The starting design is a helical minibinder of 65 residues that lays its third and fourth helices against a WSC-domain-containing protein from Lentinus tigrinus.

Target sequence: MRFTPLTLIALALPVYVYSFDPPTLPFGWTTWYACVVDNPSRVIVDDVITQSSNNTPAACIEHCDAQLYLWAGVEYSNECHCGIGLQPLGPPPQAPVSECDLPCSGDPNLACGGSWRIQIYLCTGLPRCGA

Starting binder: DDIEEIIEILEAYLPEDLREELRRMPDRDVELVFQAAFELHQAGGDPAEDVERIIRRILRHRRRQ

Predicted complex (target, then binder):
């Protein structure tokens, strides 16, 4: 007589989670959306894109802030995005943080978005967001 | 219409000189001011402090363009 004990052996596979350092942001700027689905029309309105081999969230924010933009974003490792608004006017389509998994061109310990995935920052505090 | 309602909401937080500036802004920029102010309010921000700051920053940005 065959006896087949039902043993579900749950293989405890190690879960490898890519862990990026939290970025240090310039004063007055905040991570607003951790990971957003971008598109060819762009989530950032009138999106100004600069490619840099030294891209980090801090460097991109400083670049956008110097031009008095309200929004900044990092995408595809080396892209810095600047603008004064988002589109659509409602919350943009968000993606899991795991899809913003490309290391920054300027610091491999930091995340700088992904393919069609943008990390969004907002100018929220004085003195940067004031007169 | 929706833009006039947005303007009325935003004006409640502004001194007169900025109300005049708001009325001269393109409708799209008015909507972007409202968007940023609304996002900040949802996160616990105070519109009495945020609306004026957002408008002044967008106006300064436009003057540099």
């Amino acid at each position: 007589m065959r006896f087949t004990p039902l043993t579900l052996i749950a293989l405890a596979l190690p879960v490898y989670v890519y862990s990026f350092d939290p970025p240090t942001l310039p004063f007055g700027w905040t991570t607003w959306y951790a990971c957003v689905v971008d598109n060819p029309s762009r989530v950032i309105v009138d999106d100004v894109i600069t490619q840099s081999s030294n891209n980090t969230p801090a460097a991109c924010i400083e670049h956008c802030d110097a031009q008095l933009y309200l929004w900044a974003g990092v995408e595809y490792s080396n892209e810095c995005h600047c603008g004064i608004g988002l589109q659509p006017l409602g919350p943009p389509p968000q993606a899991p943080v795991s899809e913003c998994d490309l290391p920054c061109s300027g610091d491999p310990n930091l995340a700088c978005g992904g393919s069609w995935r943008i990390q969004i920052y907002l100018c929220t505090g004085l003195p940067r967001c004031g007169a | 219409d929706d833009i006039e309602e947005i303007i009325e909401i935003l004006e409640a937080y502004l001194p007169e000189d900025l109300r005049e500036e708001l009325r001269r802004m393109p409708d799209r920029d008015v909507e972007l001011v409202f968007q940023a102010a609304f996002e900040l309010h949802q996160a616990g921000g105070d519109p009495a402090e945020d609306v004026e700051r957002i408008i002044r920053r967008i106006l300064r940005h436009r003057r540099r363009q």

All structures here are computed, and each verdict on binding is a prediction drawn from a modelled interface, not a measurement.

On binder helix 3, Arg28 forms a salt bridge with target Asp46, Leu32 rests against target Val45, Ile84 and Gly85, and Gln35 hydrogen-bonds to the backbone of target Leu86 and Leu89. Binder Glu39, Leu40 and Ala43 gather around target Trp32. On helix 4, Arg57 pairs with target Asp65, while binder Arg60, His61 and Arg64 surround target Leu68.

Each step modifies the parent sequence, the best design so far, beginning with this one.

## Step 1: positions 53 and 61

Once p.Arg53Tyr/p.His61Lys is introduced, the binder is predicted to become much weaker. Tyr53 stays against target Leu126 and adds a hydrogen bond to the backbone of target Cys129. Lys61 keeps the backbone bond to target Gln67 but loses the histidine's contact with target Ile84. A flexible chain may fill this spot less well than a ring, although either replacement could be responsible.

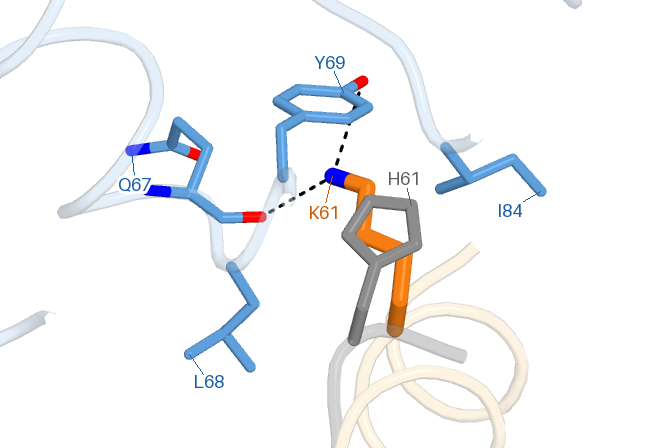
Close-up of p.His61Lys, with the old side chain gray, the new one orange, and target Gln67, Leu68, Tyr69 and Ile84 blue. In every panel, a dashed line is a polar contact in that particular model; only those that persist from model to model count as bonds in the text.

## Step 2: positions 35 and 57

Relative to the parent sequence, p.Gln35His/p.Arg57Gln gives a far poorer predicted binder. His35 still touches target Leu89 but lacks the glutamine's hydrogen bonds to that loop. Gln57 finds the backbone of target Leu70 and Ile84, yet a neutral amide cannot keep the salt bridge to target Asp65. The new bonds apparently do not repay these losses.

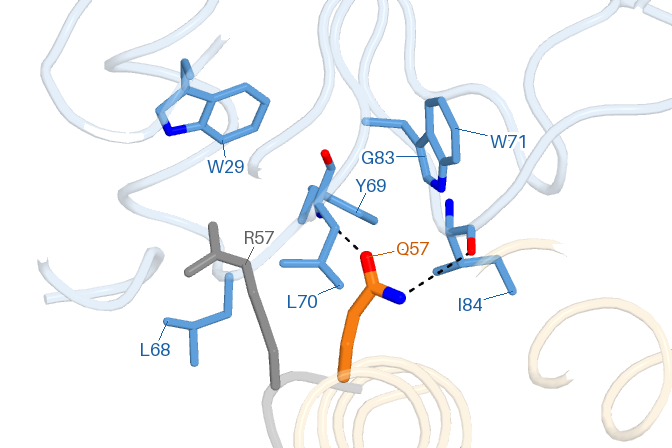
The p.Arg57Gln replacement beside target Tyr69, Leu70 and Ile84.

## Step 3: positions 40 and 61

The predicted effect of p.Leu40Gln/p.His61Asn is that binding gets much weaker. Polar Gln40 trades the leucine's contacts with target Trp32 and Leu122 for a backbone hydrogen bond to target Cys123. Asn61, like the earlier lysine, holds target Gln67 but misses Ile84, suggesting that histidine offers more than its hydrogen bond.

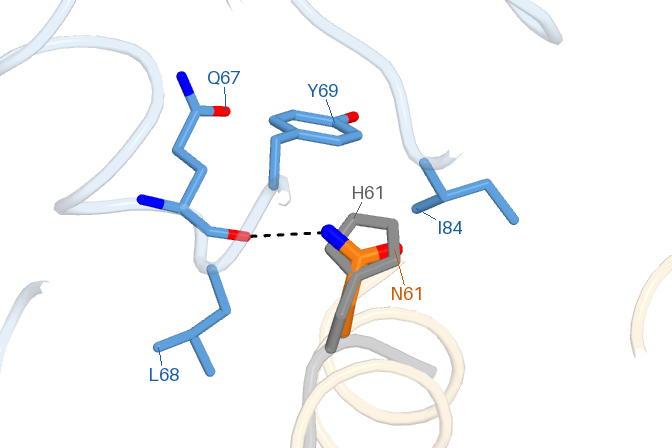
The p.His61Asn replacement among target Gln67, Leu68, Tyr69 and Ile84.

## Step 4: positions 40 and 57

The sequence containing p.Leu40Ala/p.Arg57Lys is expected to bind far more loosely. The complex cannot be modelled reliably, so its contacts are unknown. In general, alanine removes most of leucine's nonpolar surface, and lysine keeps arginine's charge without the broad guanidinium group that can bond to several partners at once.

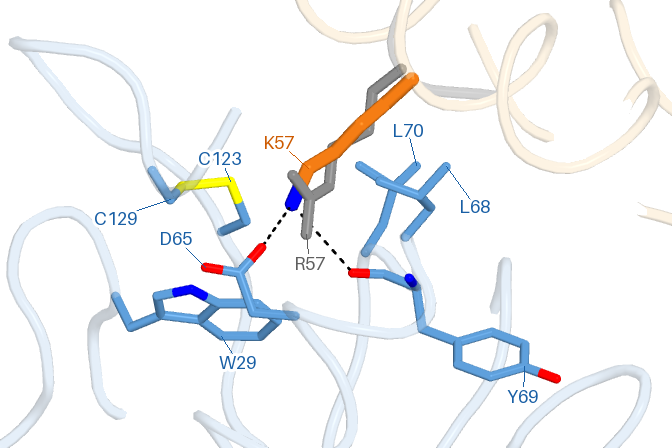
The p.Arg57Lys replacement with target Asp65, Leu68, Tyr69 and Cys123.

## Step 5: positions 43 and 57

The p.Ala43Leu/p.Arg57Tyr variant is predicted to leave the binder much less able to bind. Again, no dependable arrangement emerges to explain why. Tyrosine cannot form a salt bridge with target Asp65, and leucine might crowd target Trp32, but these are only chemical expectations.

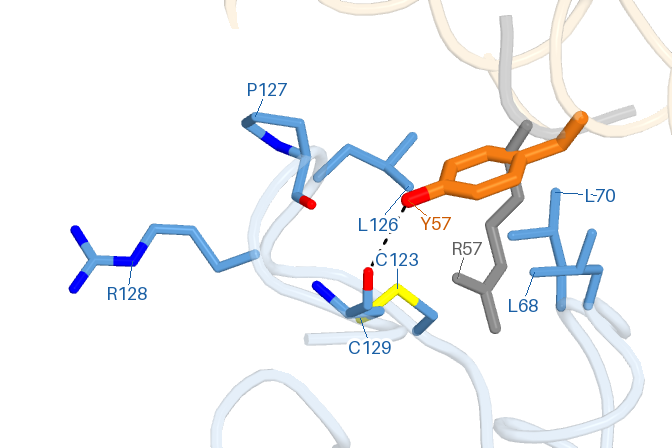
The p.Arg57Tyr replacement with target Leu68, Leu70, Cys123 and Leu126.

## Step 6: positions 32 and 60

Once p.Leu32Val/p.Arg60Val is introduced, the modelled binder becomes much weaker. Val32 reaches target Val45 but no longer Ile84 or Gly85, and Val60 stays on target Leu68 without the backbone bond to target Gly130. Binder Gln35 also slips from target Leu86 toward Gly90. Valine's branch near the backbone suits helices poorly, which may add to the cost.

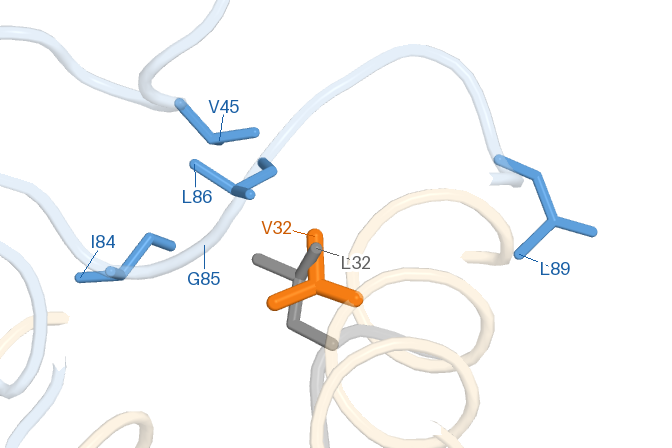
The p.Leu32Val replacement near target Val45, Ile84 and Gly85.

## Step 7: positions 28 and 54

Compared with the parent sequence, p.Arg28Ala/p.Ile54Ala makes a far poorer binder in the prediction. Ala28 loses the salt bridge to target Asp46, which binder Arg62 takes up instead. Position 54 only grazes target Leu70 before and after, while binder His61 loses contact with target Leu68. Supplying the charge from elsewhere seems insufficient to offset these truncations.

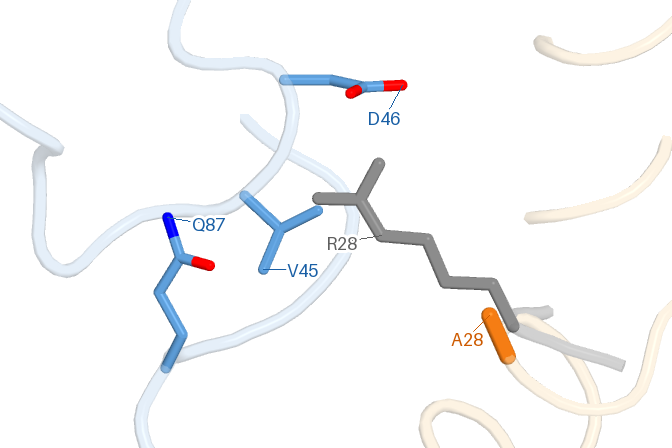
The p.Arg28Ala replacement with target Val45, Asp46 and Gln87.

## Step 8: positions 28 and 60

The expected effect of p.Arg28His/p.Arg60Ile is much weaker binding. His28, shorter and mostly uncharged, gives up target Asp46 and merely brushes Val45. Ile60 lies against target Leu68, but its side chain cannot hydrogen-bond to target Gly130. Either position may benefit from arginine's reach or charge.

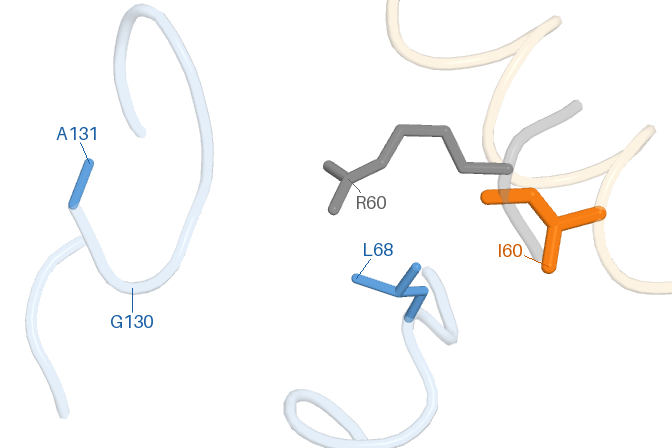
The p.Arg60Ile replacement near target Leu68, Gly130 and Ala131.

## Step 9: positions 35 and 40

The sequence containing p.Gln35Ala/p.Leu40Thr is predicted to bind about as tightly as the parent sequence, which is retained. Ala35 loses the backbone bonds to target Leu86 and Leu89, and Thr40 keeps only target Trp32. Those lost contacts may be dispensable, or offset by new ones, such as binder Glu39 resting against target Tyr33.

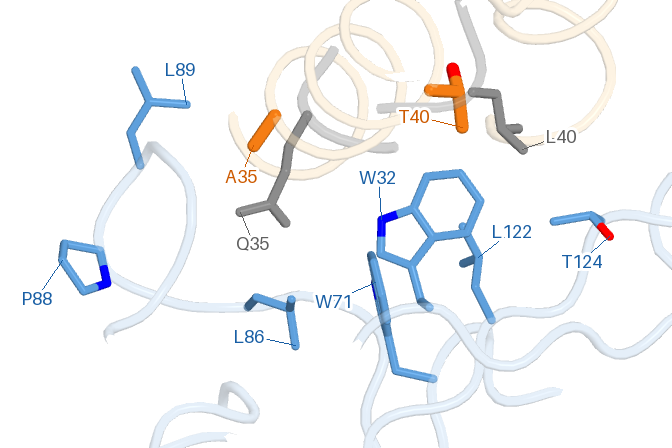
The p.Gln35Ala/p.Leu40Thr replacements with target Trp32, Leu86, Leu89 and Leu122.

## Step 10: positions 28 and 40

The p.Arg28Tyr/p.Leu40Val variant is expected to be far less able to bind. Tyr28 exchanges the salt bridge with target Asp46 for a hydrogen bond to target Gln87, and Val40 touches only target Thr124. Alanine, histidine and tyrosine at position 28 all accompany large losses, pointing to a preference for arginine, though none is tested alone.

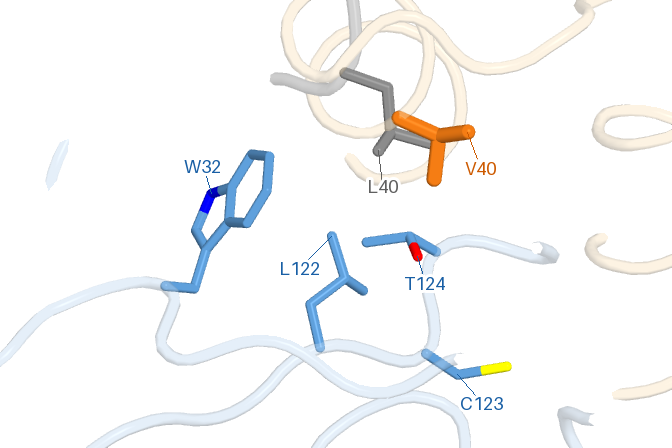
The p.Leu40Val replacement near target Trp32, Leu122 and Thr124.

## Step 11: positions 39 and 61

Once p.Glu39Arg/p.His61Arg is introduced, predicted binding weakens sharply. The binder's placement is too uncertain for contacts to be read. Reversing the charge beside target Trp32 and Tyr33 could be costly, as could substituting a long cation for the compact ring beside target Tyr69.

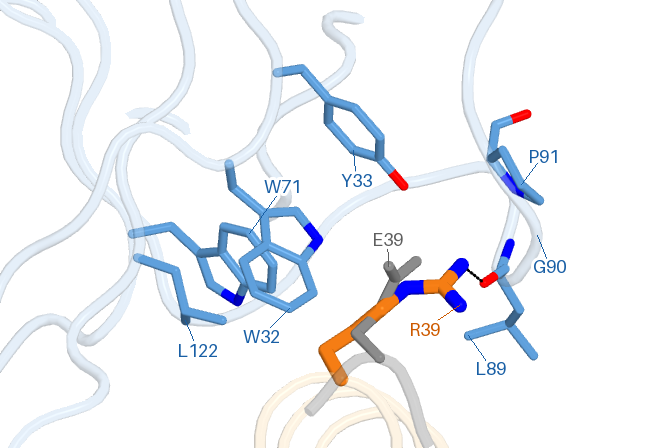
The p.Glu39Arg replacement with target Trp32, Tyr33 and Trp71.

## Step 12: positions 39 and 57

Relative to the parent sequence, p.Glu39Thr/p.Arg57Gln yields a poorer predicted binder. Thr39 lies against target Trp32 and Leu122 without the glutamate's hydrogen bonds. Gln57 again abandons target Asp65 for Leu70 and Ile84, and binder His61 switches its bonding from target Gln67 to Asp46 and Tyr69. The missing salt bridge, shared with step 2, is a plausible cause.

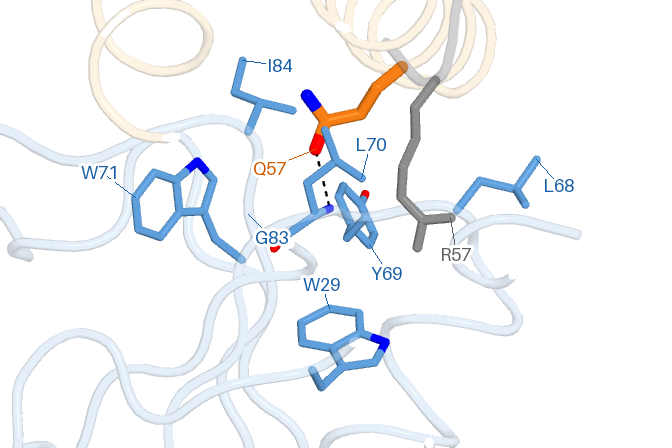
The p.Arg57Gln replacement among target Leu68, Tyr69, Leu70 and Ile84.

## Step 13: positions 24 and 53

The computed effect of p.Arg24Ala/p.Arg53Ala is that binding gets stronger. Position 24, on helix 2, has no lasting contact with the target in either form. Ala53 keeps target Leu126 and touches Pro127 in place of Gly130, while binder Ile54 and Ile58 settle against target Leu126 and Leu70, respectively. Binder Leu40 loses target Trp32.

Removing a bulky, charged side chain may let helix 4 fit this nonpolar surface better, though a contribution from Ala24 cannot be excluded. Both replacements enter the new parent sequence.

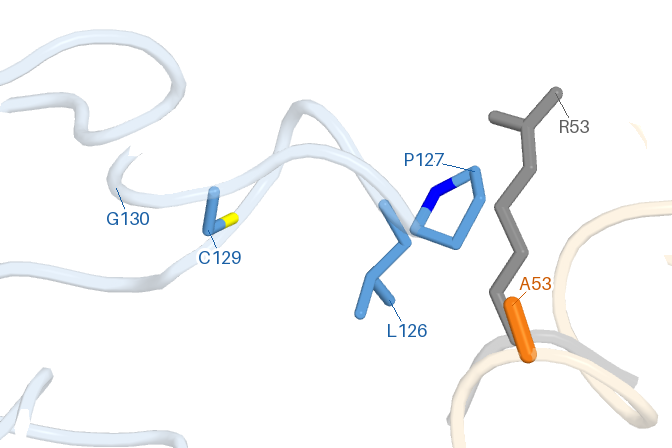
The p.Arg53Ala replacement beside target Leu126, Pro127, Cys129 and Gly130.

## Step 14: positions 32 and 35

The sequence containing p.Leu32His/p.Gln35Glu is predicted to bind much more loosely. His32 keeps the leucine's neighbours but puts a polar ring against nonpolar target Val45 and Ile84. Glu35 cannot donate the glutamine's hydrogen bonds to the target backbone. Since step 9 tolerates losing those bonds, the likelier burden is the new charge, the polar ring, or both.

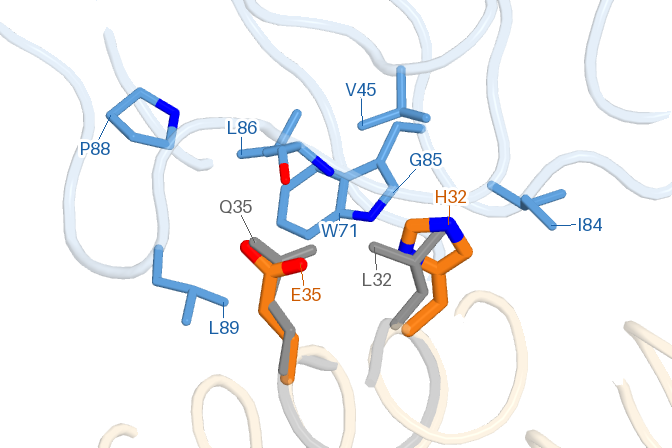
The p.Leu32His/p.Gln35Glu replacements with target Val45, Ile84, Leu86 and Leu89.

## Step 15: positions 32 and 54

The p.Leu32Phe/p.Ile54Val variant is expected to leave the binder about as able to bind, and is not carried forward. Phe32 covers the same target Val45, Ile84 and Gly85 as leucine, so the patch appears to have room for an aromatic ring. The shorter Val54 only skims target Leu126. Small opposing effects could be cancelling.

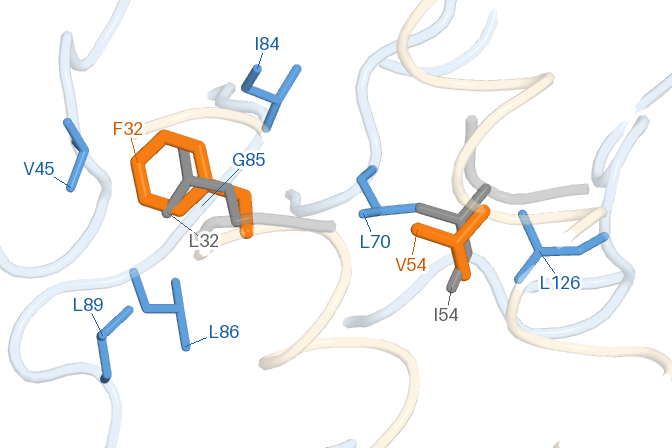
The p.Leu32Phe/p.Ile54Val replacements with target Val45, Leu70, Ile84 and Leu126.

## Step 16: positions 32 and 64

Once p.Leu32Ser/p.Arg64Leu is introduced, the binder is predicted to be neither tighter nor weaker, and the parent sequence stands. Little Ser32 touches only target Ile84, but binder Arg28 now leans on target Val45, perhaps compensating. Leu64 loses the backbone bond to target Ala66 and lies along target Gln67 and Leu68.

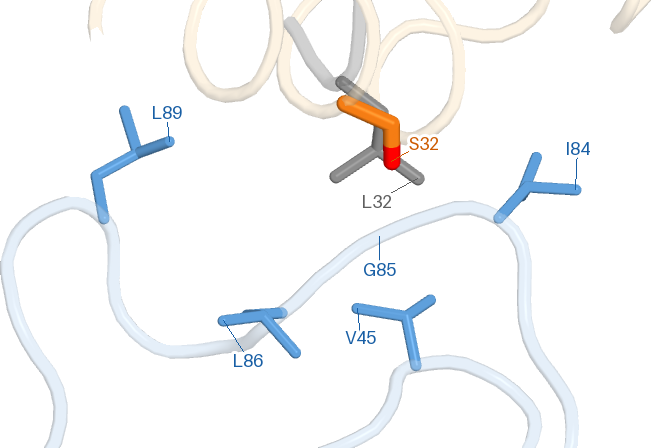
The p.Leu32Ser replacement near target Val45, Ile84 and Gly85.

## Step 17: positions 43 and 54

Against the parent sequence, p.Ala43Gly/p.Ile54Leu gives a roughly equivalent predicted binder, so neither replacement is kept. Lacking a methyl group, Gly43 hardly meets target Trp32, whereas Leu54 reaches target Leu70 as well as Leu126. Nonpolar contact gained on one helix may balance that lost on the other.

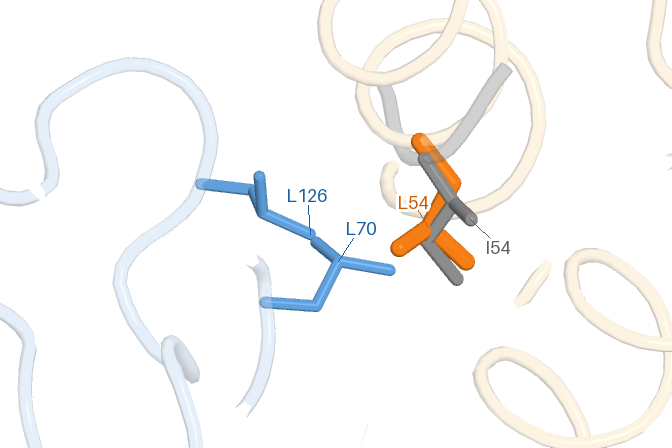
The p.Ile54Leu replacement beside target Leu70 and Leu126.

## Step 18: positions 31 and 57

The predicted effect of p.Glu31Met/p.Arg57Tyr is far weaker binding. Met31 rests on target Leu89 just as glutamate does. Tyr57 remains against target Leu68, Leu70 and Leu126, but offers target Asp65 a hydrogen bond in place of a salt bridge and loses the backbone bond to target Tyr69. Even a well-surrounded ring seems a poor substitute for arginine here.

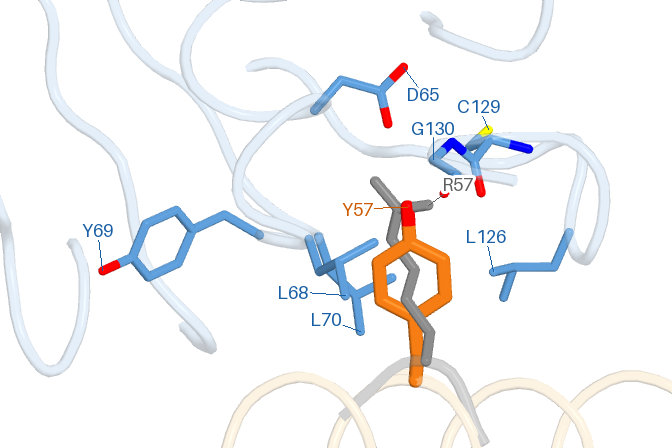
The p.Arg57Tyr replacement among target Asp65, Leu68, Tyr69, Leu70 and Leu126.

## Step 19: positions 32 and 39

The sequence containing p.Leu32Ser/p.Glu39Leu is predicted to bind more tightly, and becomes the parent sequence. Leu39 gives up hydrogen bonds to target Trp32 and Tyr33 but stays against target Trp32 and Trp71. These aromatic rings may prefer a hydrocarbon to a carboxylate that must shed water.

Ser32 again touches only target Ile84, with binder Arg28 covering target Val45. Its neutral showing in step 16 hints that Leu39 drives the gain, but neither replacement is isolated.

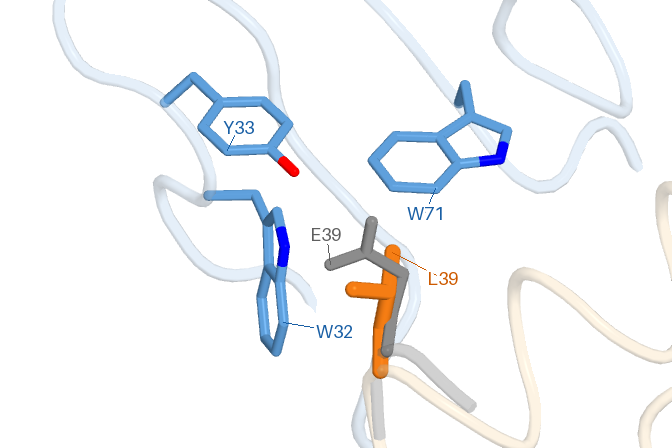
The p.Glu39Leu replacement beside target Trp32, Tyr33 and Trp71.

## What the target favors

The best design carries p.Arg24Ala/p.Leu32Ser/p.Glu39Leu/p.Arg53Ala. Its interface is modelled with confidence, and its predicted binding is far better than that of the starting design.

Final binder: DDIEEIIEILEAYLPEDLREELRAMPDRDVESVFQAAFLLHQAGGDPAEDVEAIIRRILRHRRRQ

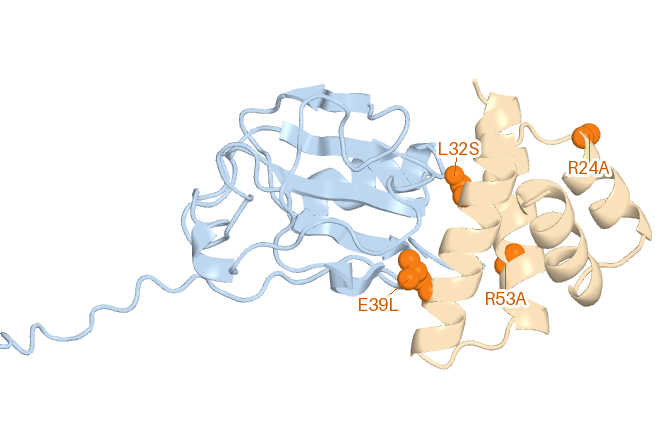
The whole final complex, with the target pale blue, the binder pale orange, and side chains that differ from the start as orange spheres.

Because replacements come in pairs, preferences at single positions are inferences. On helix 4, the predictions favor Arg57, joining target Asp65 and the nearby backbone, and His61, bonding to target Gln67 while reaching Ile84. They also favor keeping binder Arg28 and Arg60, although in the final model these simply rest against target Val45 and Leu68. Every variant altering any of these four positions fares worse, even one that preserves charge.

Elsewhere, the predictions favor nonpolar side chains on nonpolar surfaces: leucine at binder position 39 against target Trp32 and Trp71, and alanine at 53, with binder Ile54 and Ile58 meeting target Leu126 and Leu70. Binder position 32 accepts leucine, phenylalanine or serine, and positions 43 and 64 show some latitude. Binder Gln35 bonds to the target backbone, though alanine is tolerated there alongside Thr40.

The predictions argue against histidine or glutamate at 35, arginine at 39, valine or histidine at 32 and, most consistently, giving up the arginine at 57.